Replacements in a nanobody against a helix-turn-helix protein

The starting design is a 122-residue nanobody modelled against a helix-turn-helix type 11 domain-containing protein from Flavobacteriaceae.

Starting binder: QVQLQESGGGLVQAGGSLRLSCAVSGSTSGVSTMDWYRQAPGKQRELVASLFSDGFTAYADSVKGRFTITRDNAKNTVYLQMNSLKPEDTAVYYCHARTRRPGIPFSYDDYWGQGTQVTVSS

Target, possibly one domain of the protein: MVLRKYINRIEQLDQLIRLESTGNPEECAKKLNISKRSLYSLIDELKKDFKCPIIYSRHKRSYIYTKEGTISGFHFKSKYKIKSK

Modelled complex:
């Protein structure tokens, strides 16, 4: 599925960033088996649309998160299920 | 529900090798990753290696080239092969499974084993 492939790449990138082991952008793109251009688009979308606090660290040679947190998914939300304890 | 049981820890001299095993039982259909974490005394638990269902692997820089995560699907077992061990690898090693909640991307349940002690002497 197209959506599942995209989600899988985000999950893999997220884990590499948490491990601080993406390498430089070319190495990161190679690990994910995507183009460097596609990696830049993916990082940009994560930063802009998902508010992921990603920066590139030259001394760690990795993309890193600057804050602790998790990417939150999307789901159908029932008005009546919003009443949680 | 996923249940995890580690084994294979022990005492080893620096430069030596160990293979940790994680036996996986229960419902595994939703597993996104199998991971190894470690926790040294007085430190926070840290992610060491991840194995995704499509075979993608990722490693912390401190273990890259020395540790290898693998899976034997027939035995429902995940391994951590640890080579060229250093005293700083001394820690309790935990197997971890991250499972996707149905219908909710990026929402997971976490399952942990009890841990196995690895001690590397100089």
């Amino acid at each position: 599925m197209v959506l599942r492939k995209y989600i899988n790449r985000i999950e893999q990138l997220d884990q590499l960033i948490r491990l601080e082991s993406t390498g430089n952008p070319e190495e990161c793109a190679k690990k994910l088996n995507i183009s460097k251009r596609s990696l830049y688009s993916l990082i940009d979308e994560l930063k802009k649309d998902f508010k992921c606090p990603i920066i590139y660290s030259r001394h760690k040679r990795s993309y890193i998160y600057t804050k602790e947190g998790t990417i939150s998914g999307f789901h159908f939300k029932s008005k009546y299920k919003i009443k949680s304890k | 529900q996923v249940q995890l049981q580690e084994s294979g820890g022990g005492l080893v001299q620096a430069g030596g090798s160990l293979r940790l095993s994680c036996a996986v039982s229960g419902s595994t259909s939703g597993v996104s990753t199998m991971d190894w974490y470690r926790q040294a005394p007085g430190k926070q638990r840290e992610l060491v290696a991840s194995l995704f269902s499509d075979g993608f692997t990722a490693y912390a820089d401190s273990v890259k080239g020395r540790f290898t995560i693998t899976r034997d699907n027939a035995k429902n077992t995940v391994y951590l092969q640890m080579n060229s061990l250093k005293p700083e690898d001394t820690a309790v090693y935990y197997c971890h499974a991250r499972t996707r909640r149905p219908g909710i991307p990026f929402s997971y349940d976490d399952y942990w084993g009890q841990g196995t002690q690895v001690t590397v002497s100089s």

All structures and binding effects here are computed predictions, not measurements. Numbering runs sequentially along each chain, without an antibody scheme.

The binder's CDR2 loop lays F52 and F56 on a helical surface formed by target E11, Q12, Q15, L16 and L32, while binder D35 and S50 hydrogen-bond to target Q15. In CDR3, R100 and Y108 engage target E11, and binder P105 and F106 lie between target I7 and the target loop around G73. Each variant makes replacements in the binder and is compared with the best design so far.

How does D35N/I104P alter the predicted interaction with the target?

Prediction: The interaction is enhanced. N35 keeps the hydrogen bond to target Q15 without a negative charge. P104 gives up packing on target H75 and only grazes F74, while binder F106 gains contact with target S72. Either replacement could be responsible, and both are carried forward.

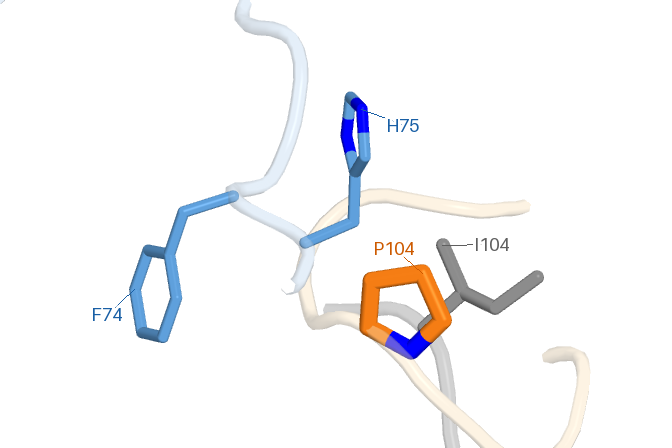
I104P near target F74 and H75, with the old side chain gray, the new one orange and target residues blue. Only one of the repeated predictions is pictured each time, with dashes for its possible hydrogen bonds; the description keeps to bonds found in a majority of the models.

In the model, does D54S/F56Y/A58I/P104Y tighten or loosen the complex?

Prediction: It loosens the complex greatly. No reliable pose emerges, so the new contacts are unknown. Binder D54 normally hydrogen-bonds to target Q12, and binder F56 and A58 rest on target L16, where added bulk may not fit.

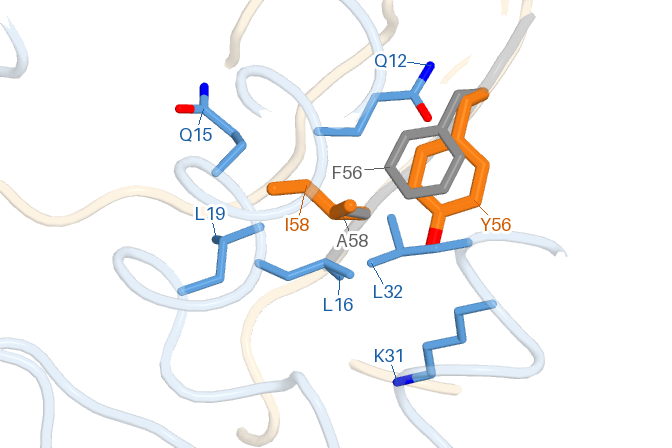
F56Y/A58I laid onto the earlier design's pose, near target Q12, L16 and L32.

Is S50T/F52L/F56Y/Y59L enhancing, neutral or detrimental for predicted affinity?

Prediction: Detrimental. The original S50, F52 and F56 cover the target helix from E11 to L16. Reshaping them together may spoil that fit, but the variant cannot be placed with confidence.

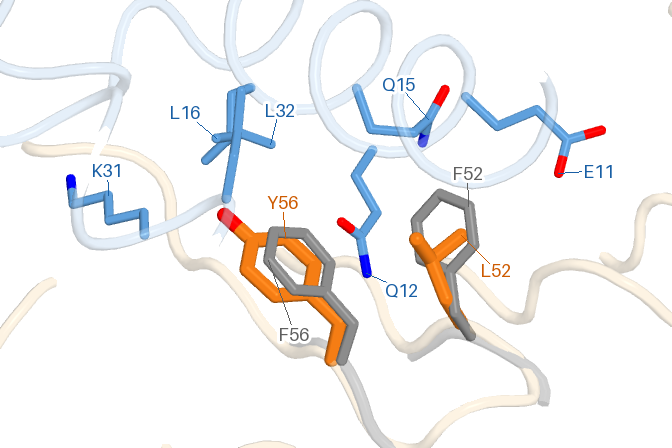
F52L/F56Y near target E11, Q12, Q15 and L16.

What does A58E/R100S do to the modelled interaction?

Prediction: The interaction is greatly diminished. The pose is uncertain, but serine cannot reproduce R100's salt bridge to target E11, and glutamate brings charge to a position that faces hydrophobic target L16. Either could be costly.

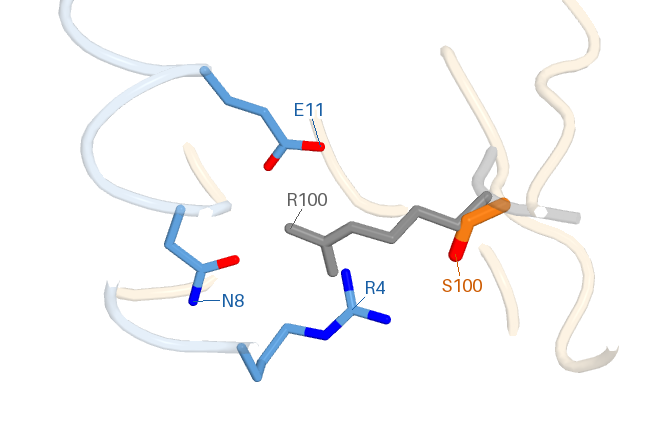
R100S laid onto the earlier design's pose, near target R4, N8 and E11.

Does Y59F tighten or loosen the computed complex?

Prediction: Neither; it is about the same. Both residues hydrogen-bond to target S21 through the backbone, which probably explains why the tyrosine hydroxyl is dispensable. The binder keeps Y59.

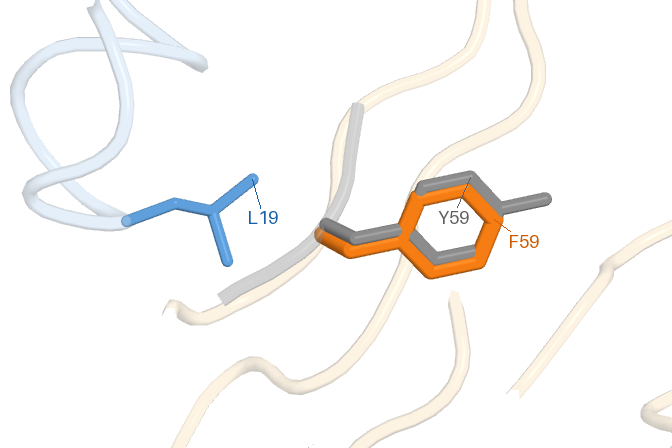
Y59F near target L19.

How would you classify the effect of Y59F/F106I on predicted affinity?

Prediction: Detrimental. Since Y59F alone is neutral, F106I is the likely cause. The phenylalanine at 106 spans target I7, I10, E11 and I71 through G73. Isoleucine reaches only target I7 and F74, and a new backbone bond to the latter apparently cannot compensate. Binder F59 also loses the bond to target S21.

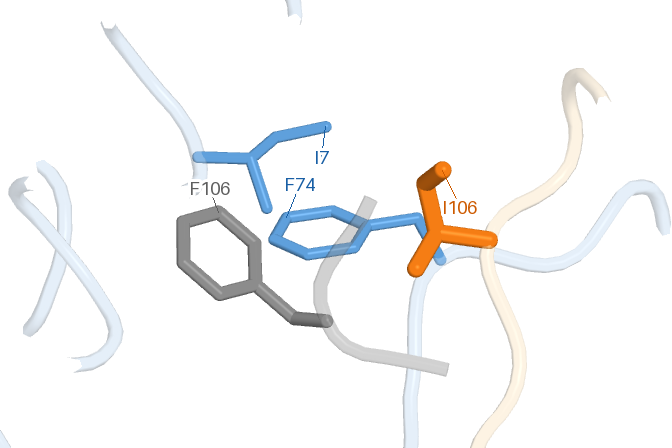
F106I near target I7 and F74, with the old binder laid onto the new pose.

How does F56Y/A58Q change the computed interaction?

Prediction: The interaction is sharply diminished. Both original residues lie against target L16, and both replacements add size and polarity. That may suit a leucine surface poorly, though there is no dependable pose to confirm it.

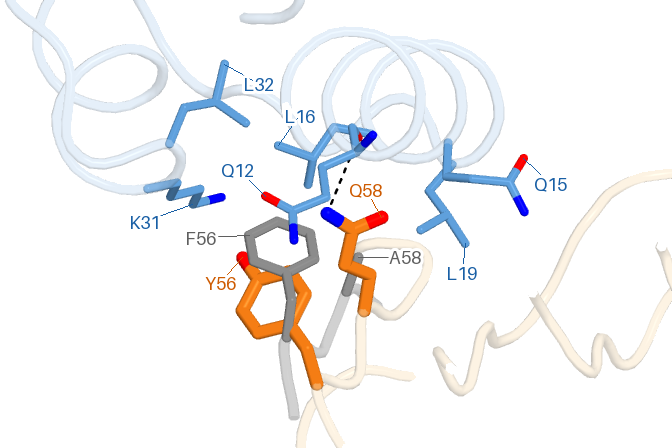
F56Y/A58Q near target L16, L19 and L32.

Is the modelled complex tighter or looser with S50E/F56Y?

Prediction: Much looser. The small S50 fits against target Q15 and hydrogen-bonds to it, so a long, charged glutamate may crowd the site. With the pose unresolved, and F56Y also present, this remains a guess.

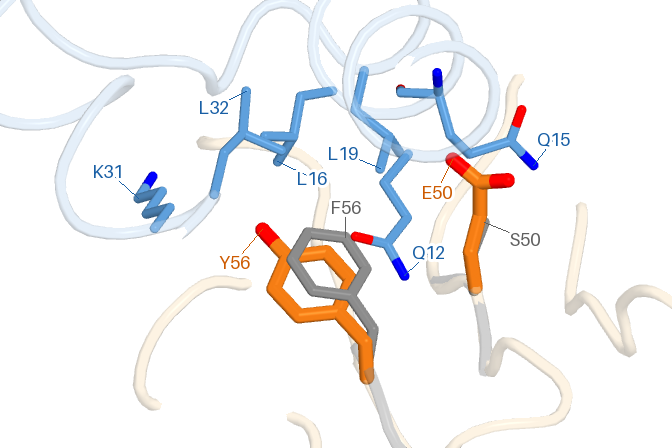
S50E/F56Y laid onto the earlier design's pose, near target Q15, L16 and L32.

For computed affinity, is M34I/S53T/P105I/F106L enhancing, neutral or detrimental?

Prediction: Detrimental. Binder positions 34 and 53 make no lasting target contact before or after. I105 keeps proline's contacts and adds a backbone bond to target F74, but L106 retains only target I10. That lost packing may outweigh a new salt bridge from binder R98 to target D14.

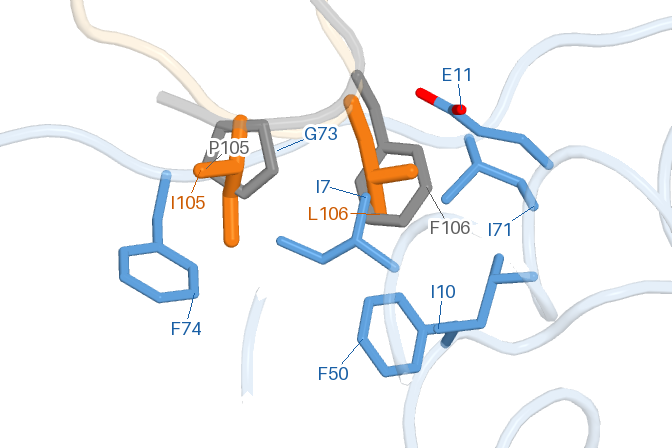
P105I/F106L near target I7, I10 and F74.

How does P105I/F106L alone alter the predicted interaction?

Prediction: The interaction is diminished, so this pair does harm without M34I/S53T. I105 again adds a backbone bond to target F74, while L106 touches only target I7. Leucine seems unable to cover the surface that the aromatic ring does.

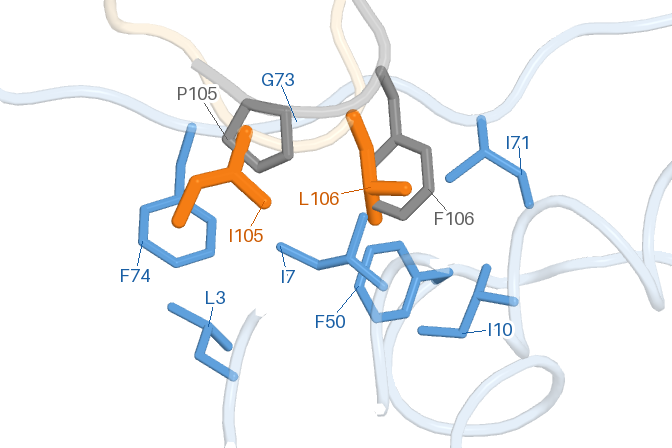
P105I/F106L near target I7, I71, G73 and F74.

In the model, does T33Y tighten or loosen the complex?

Prediction: It tightens the complex. In CDR1, threonine scarcely reaches target Q15, whereas tyrosine lies against target E11 and Q15. A broad ring can pack along the carbon stretches of such polar side chains. This apparently outweighs binder L47 losing target Q15 and binder P105 losing its backbone bond to target G73. T33Y is carried forward.

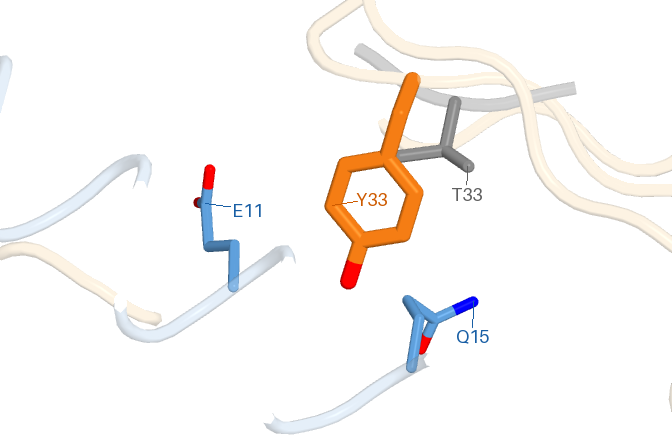
T33Y near target E11 and Q15.

How would you classify S32R/F52H/R100Y/Y108K for modelled affinity?

Prediction: Strongly detrimental. All the original residues meet target E11: S32 faintly, F52 by packing, R100 by a salt bridge and Y108 by a hydrogen bond. Dismantling this cluster is a plausible cause, although the model finds no trustworthy arrangement for the variant.

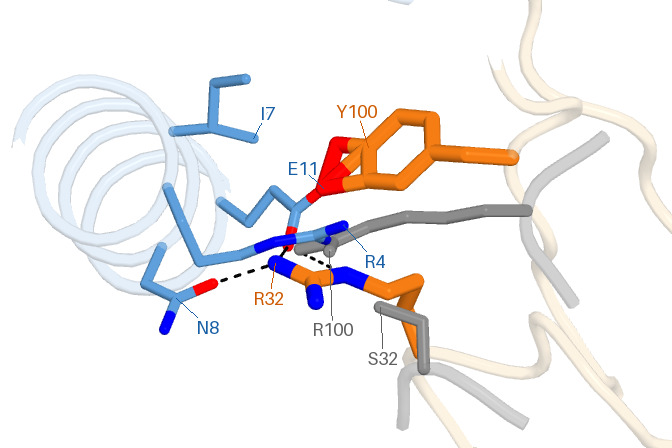
S32R/R100Y near target R4, N8 and E11.

What does P105I by itself do to the computed interaction?

Prediction: It leaves the interaction essentially unaltered. Like proline, isoleucine rests on target I7 and F74. It adds a backbone bond to the latter, while binder F106 loses touch with target E11. This points to F106L as the costly half of the earlier pair. The binder keeps P105.

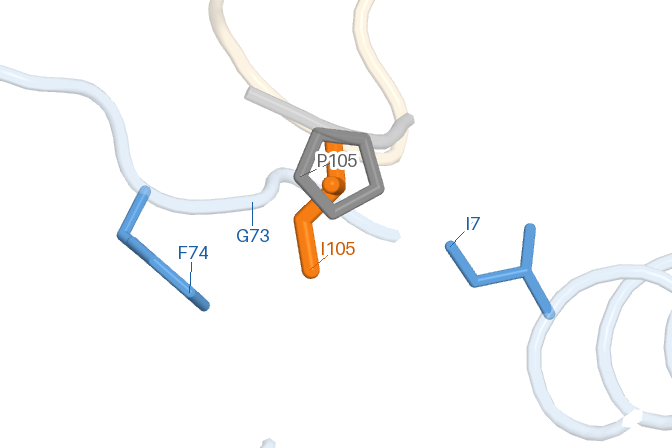
P105I near target I7, G73 and F74.

Does S53T/A58G/T99A/P104G tighten or loosen the modelled complex?

Prediction: It tightens the complex. Binder positions 53 and 99 still lack steady target contact, and G104, like proline, only brushes target F74. G58 largely gives up alanine's packing on target L16, while binder L47 gains target R18. These contacts do not clearly explain the improvement or single out a replacement. All four are carried forward.

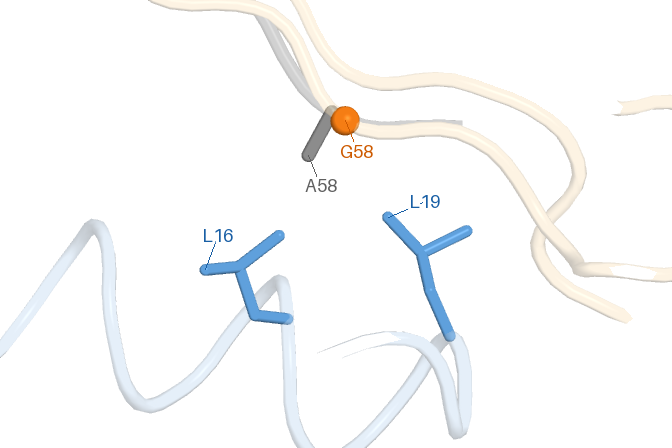
A58G near target L16 and L19.

Is Y33G/F52H/G104L/P105V enhancing, neutral or detrimental for predicted affinity?

Prediction: Strongly detrimental. G33 loses tyrosine's packing on target E11 and Q15. H52 also leaves target Q15, although it hydrogen-bonds to target E11. L104 reaches target H75 and V105 adds backbone bonds to the same loop, but these gains seem too small to offset the lost aromatic packing.

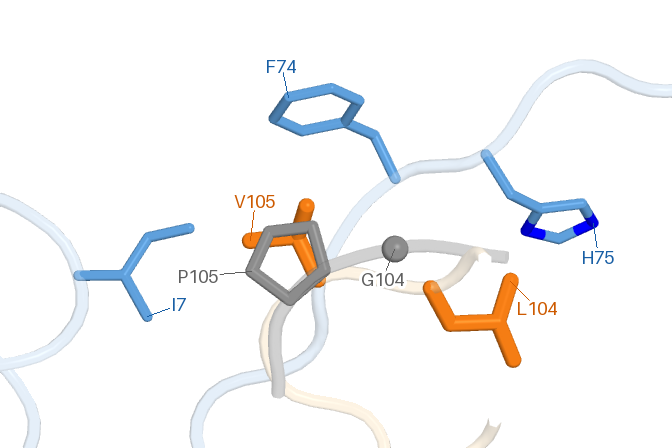
G104L/P105V near target I7, F74 and H75.

How does S50R/F56L/G103E/P105I alter the modelled interaction?

Prediction: The interaction is greatly diminished. Arginine may be too large for serine's place against target Q15, and replacing flexible G103 may disturb its backbone bond to target H75. The ring on target L16 and L32 is also removed. No convincing pose is available to test these explanations.

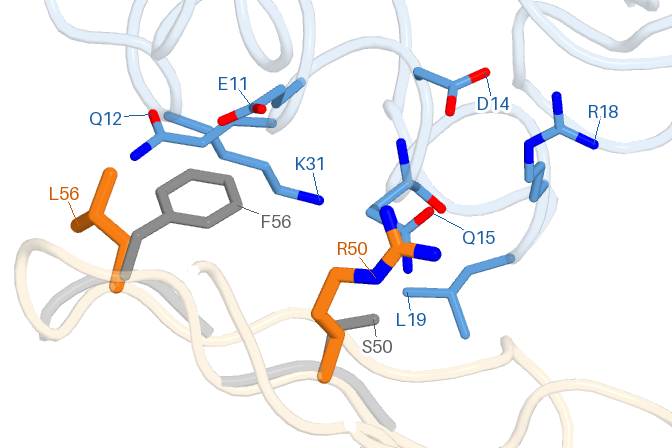
S50R/F56L laid onto the earlier design's pose, near target Q12, Q15 and L19.

Is the computed complex tighter or looser with F106L/S107V?

Prediction: Looser. L106 touches target I7 and F50 and forms a backbone bond to target G73, but loses the ring's packing on target I10, E11, I71 and S72. Binder position 107 makes only glancing contact either way, so F106L is the likelier cause.

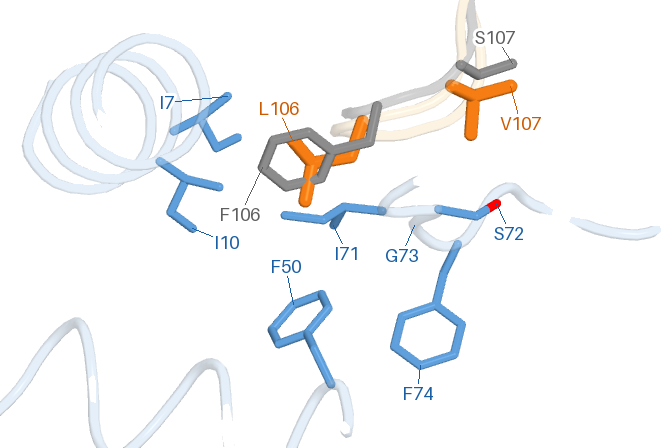
F106L/S107V near target I7, I10, F50 and G73.

How would you classify the effect of S32Q/Y33H/F52S/F56L on computed affinity?

Prediction: Strongly detrimental. Binder Q32 stays peripheral, and H33 preserves tyrosine's contacts. However, S52 merely skims target Q12, and L56 trades target L16 and L32 for K31. Losing the CDR2 phenylalanines probably leaves the helical surface poorly covered.

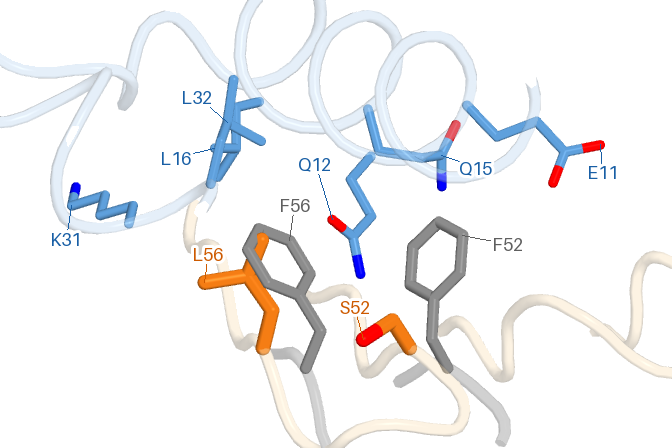
F52S/F56L near target Q12, L16, K31 and L32.

What does Y33A/F52L/P105I/F106L do to the predicted interaction?

Prediction: The interaction is diminished. A33 loses steady target contact, L52 leaves target Q15, and L106 leaves target I7 and E11. I105 and L106 gain backbone bonds to the target loop, and binder R98 engages target D14 and Q15 while nearing like-charged R18. The new polar contacts apparently cannot replace the rings.

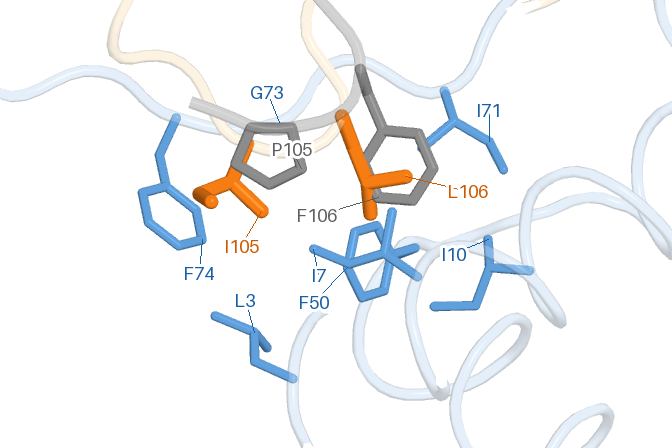
P105I/F106L near target I7, I10, F50 and I71.

The best design overall carries T33Y/D35N/S53T/A58G/T99A/I104G relative to the start. It is predicted to bind far better than the starting design, with moderate confidence in the modelled interface.

Final binder: QVQLQESGGGLVQAGGSLRLSCAVSGSTSGVSYMNWYRQAPGKQRELVASLFTDGFTGYADSVKGRFTITRDNAKNTVYLQMNSLKPEDTAVYYCHARARRPGGPFSYDDYWGQGTQVTVSS

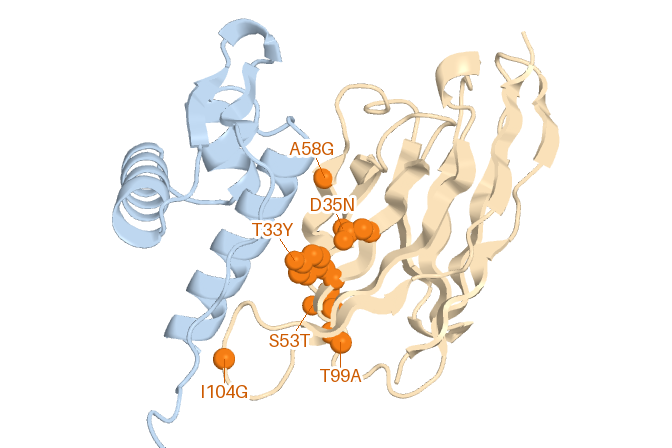
The whole final complex, with the target pale blue, the binder pale orange and side chains that differ from the start as orange spheres.

The predictions favor aromatic coverage of this target's helical face: binder Y33 and F52 over target E11 and Q15, binder F56 on target L16 and L32, and binder F106 between target I7, I10 and the neighboring loop. The evidence is most direct for Y33 and F106, since F52 and F56 change only alongside other residues.

Around those rings, the favored design keeps small hydrogen-bonding N35 and S50 at target Q15, binder D54 at target Q12, and binder R100 and Y108 at target E11. It has glycine at binder positions 58 and 104, though neither is tested alone. Phenylalanine at binder position 59 and isoleucine at 105 are tolerated without benefit.

The predictions disfavor aliphatic replacements for F106, as well as combinations that enlarge binder positions 50 or 58 or replace F52, F56 or R100. In these models, extra backbone bonds or a new salt bridge do not make up for lost aromatic packing.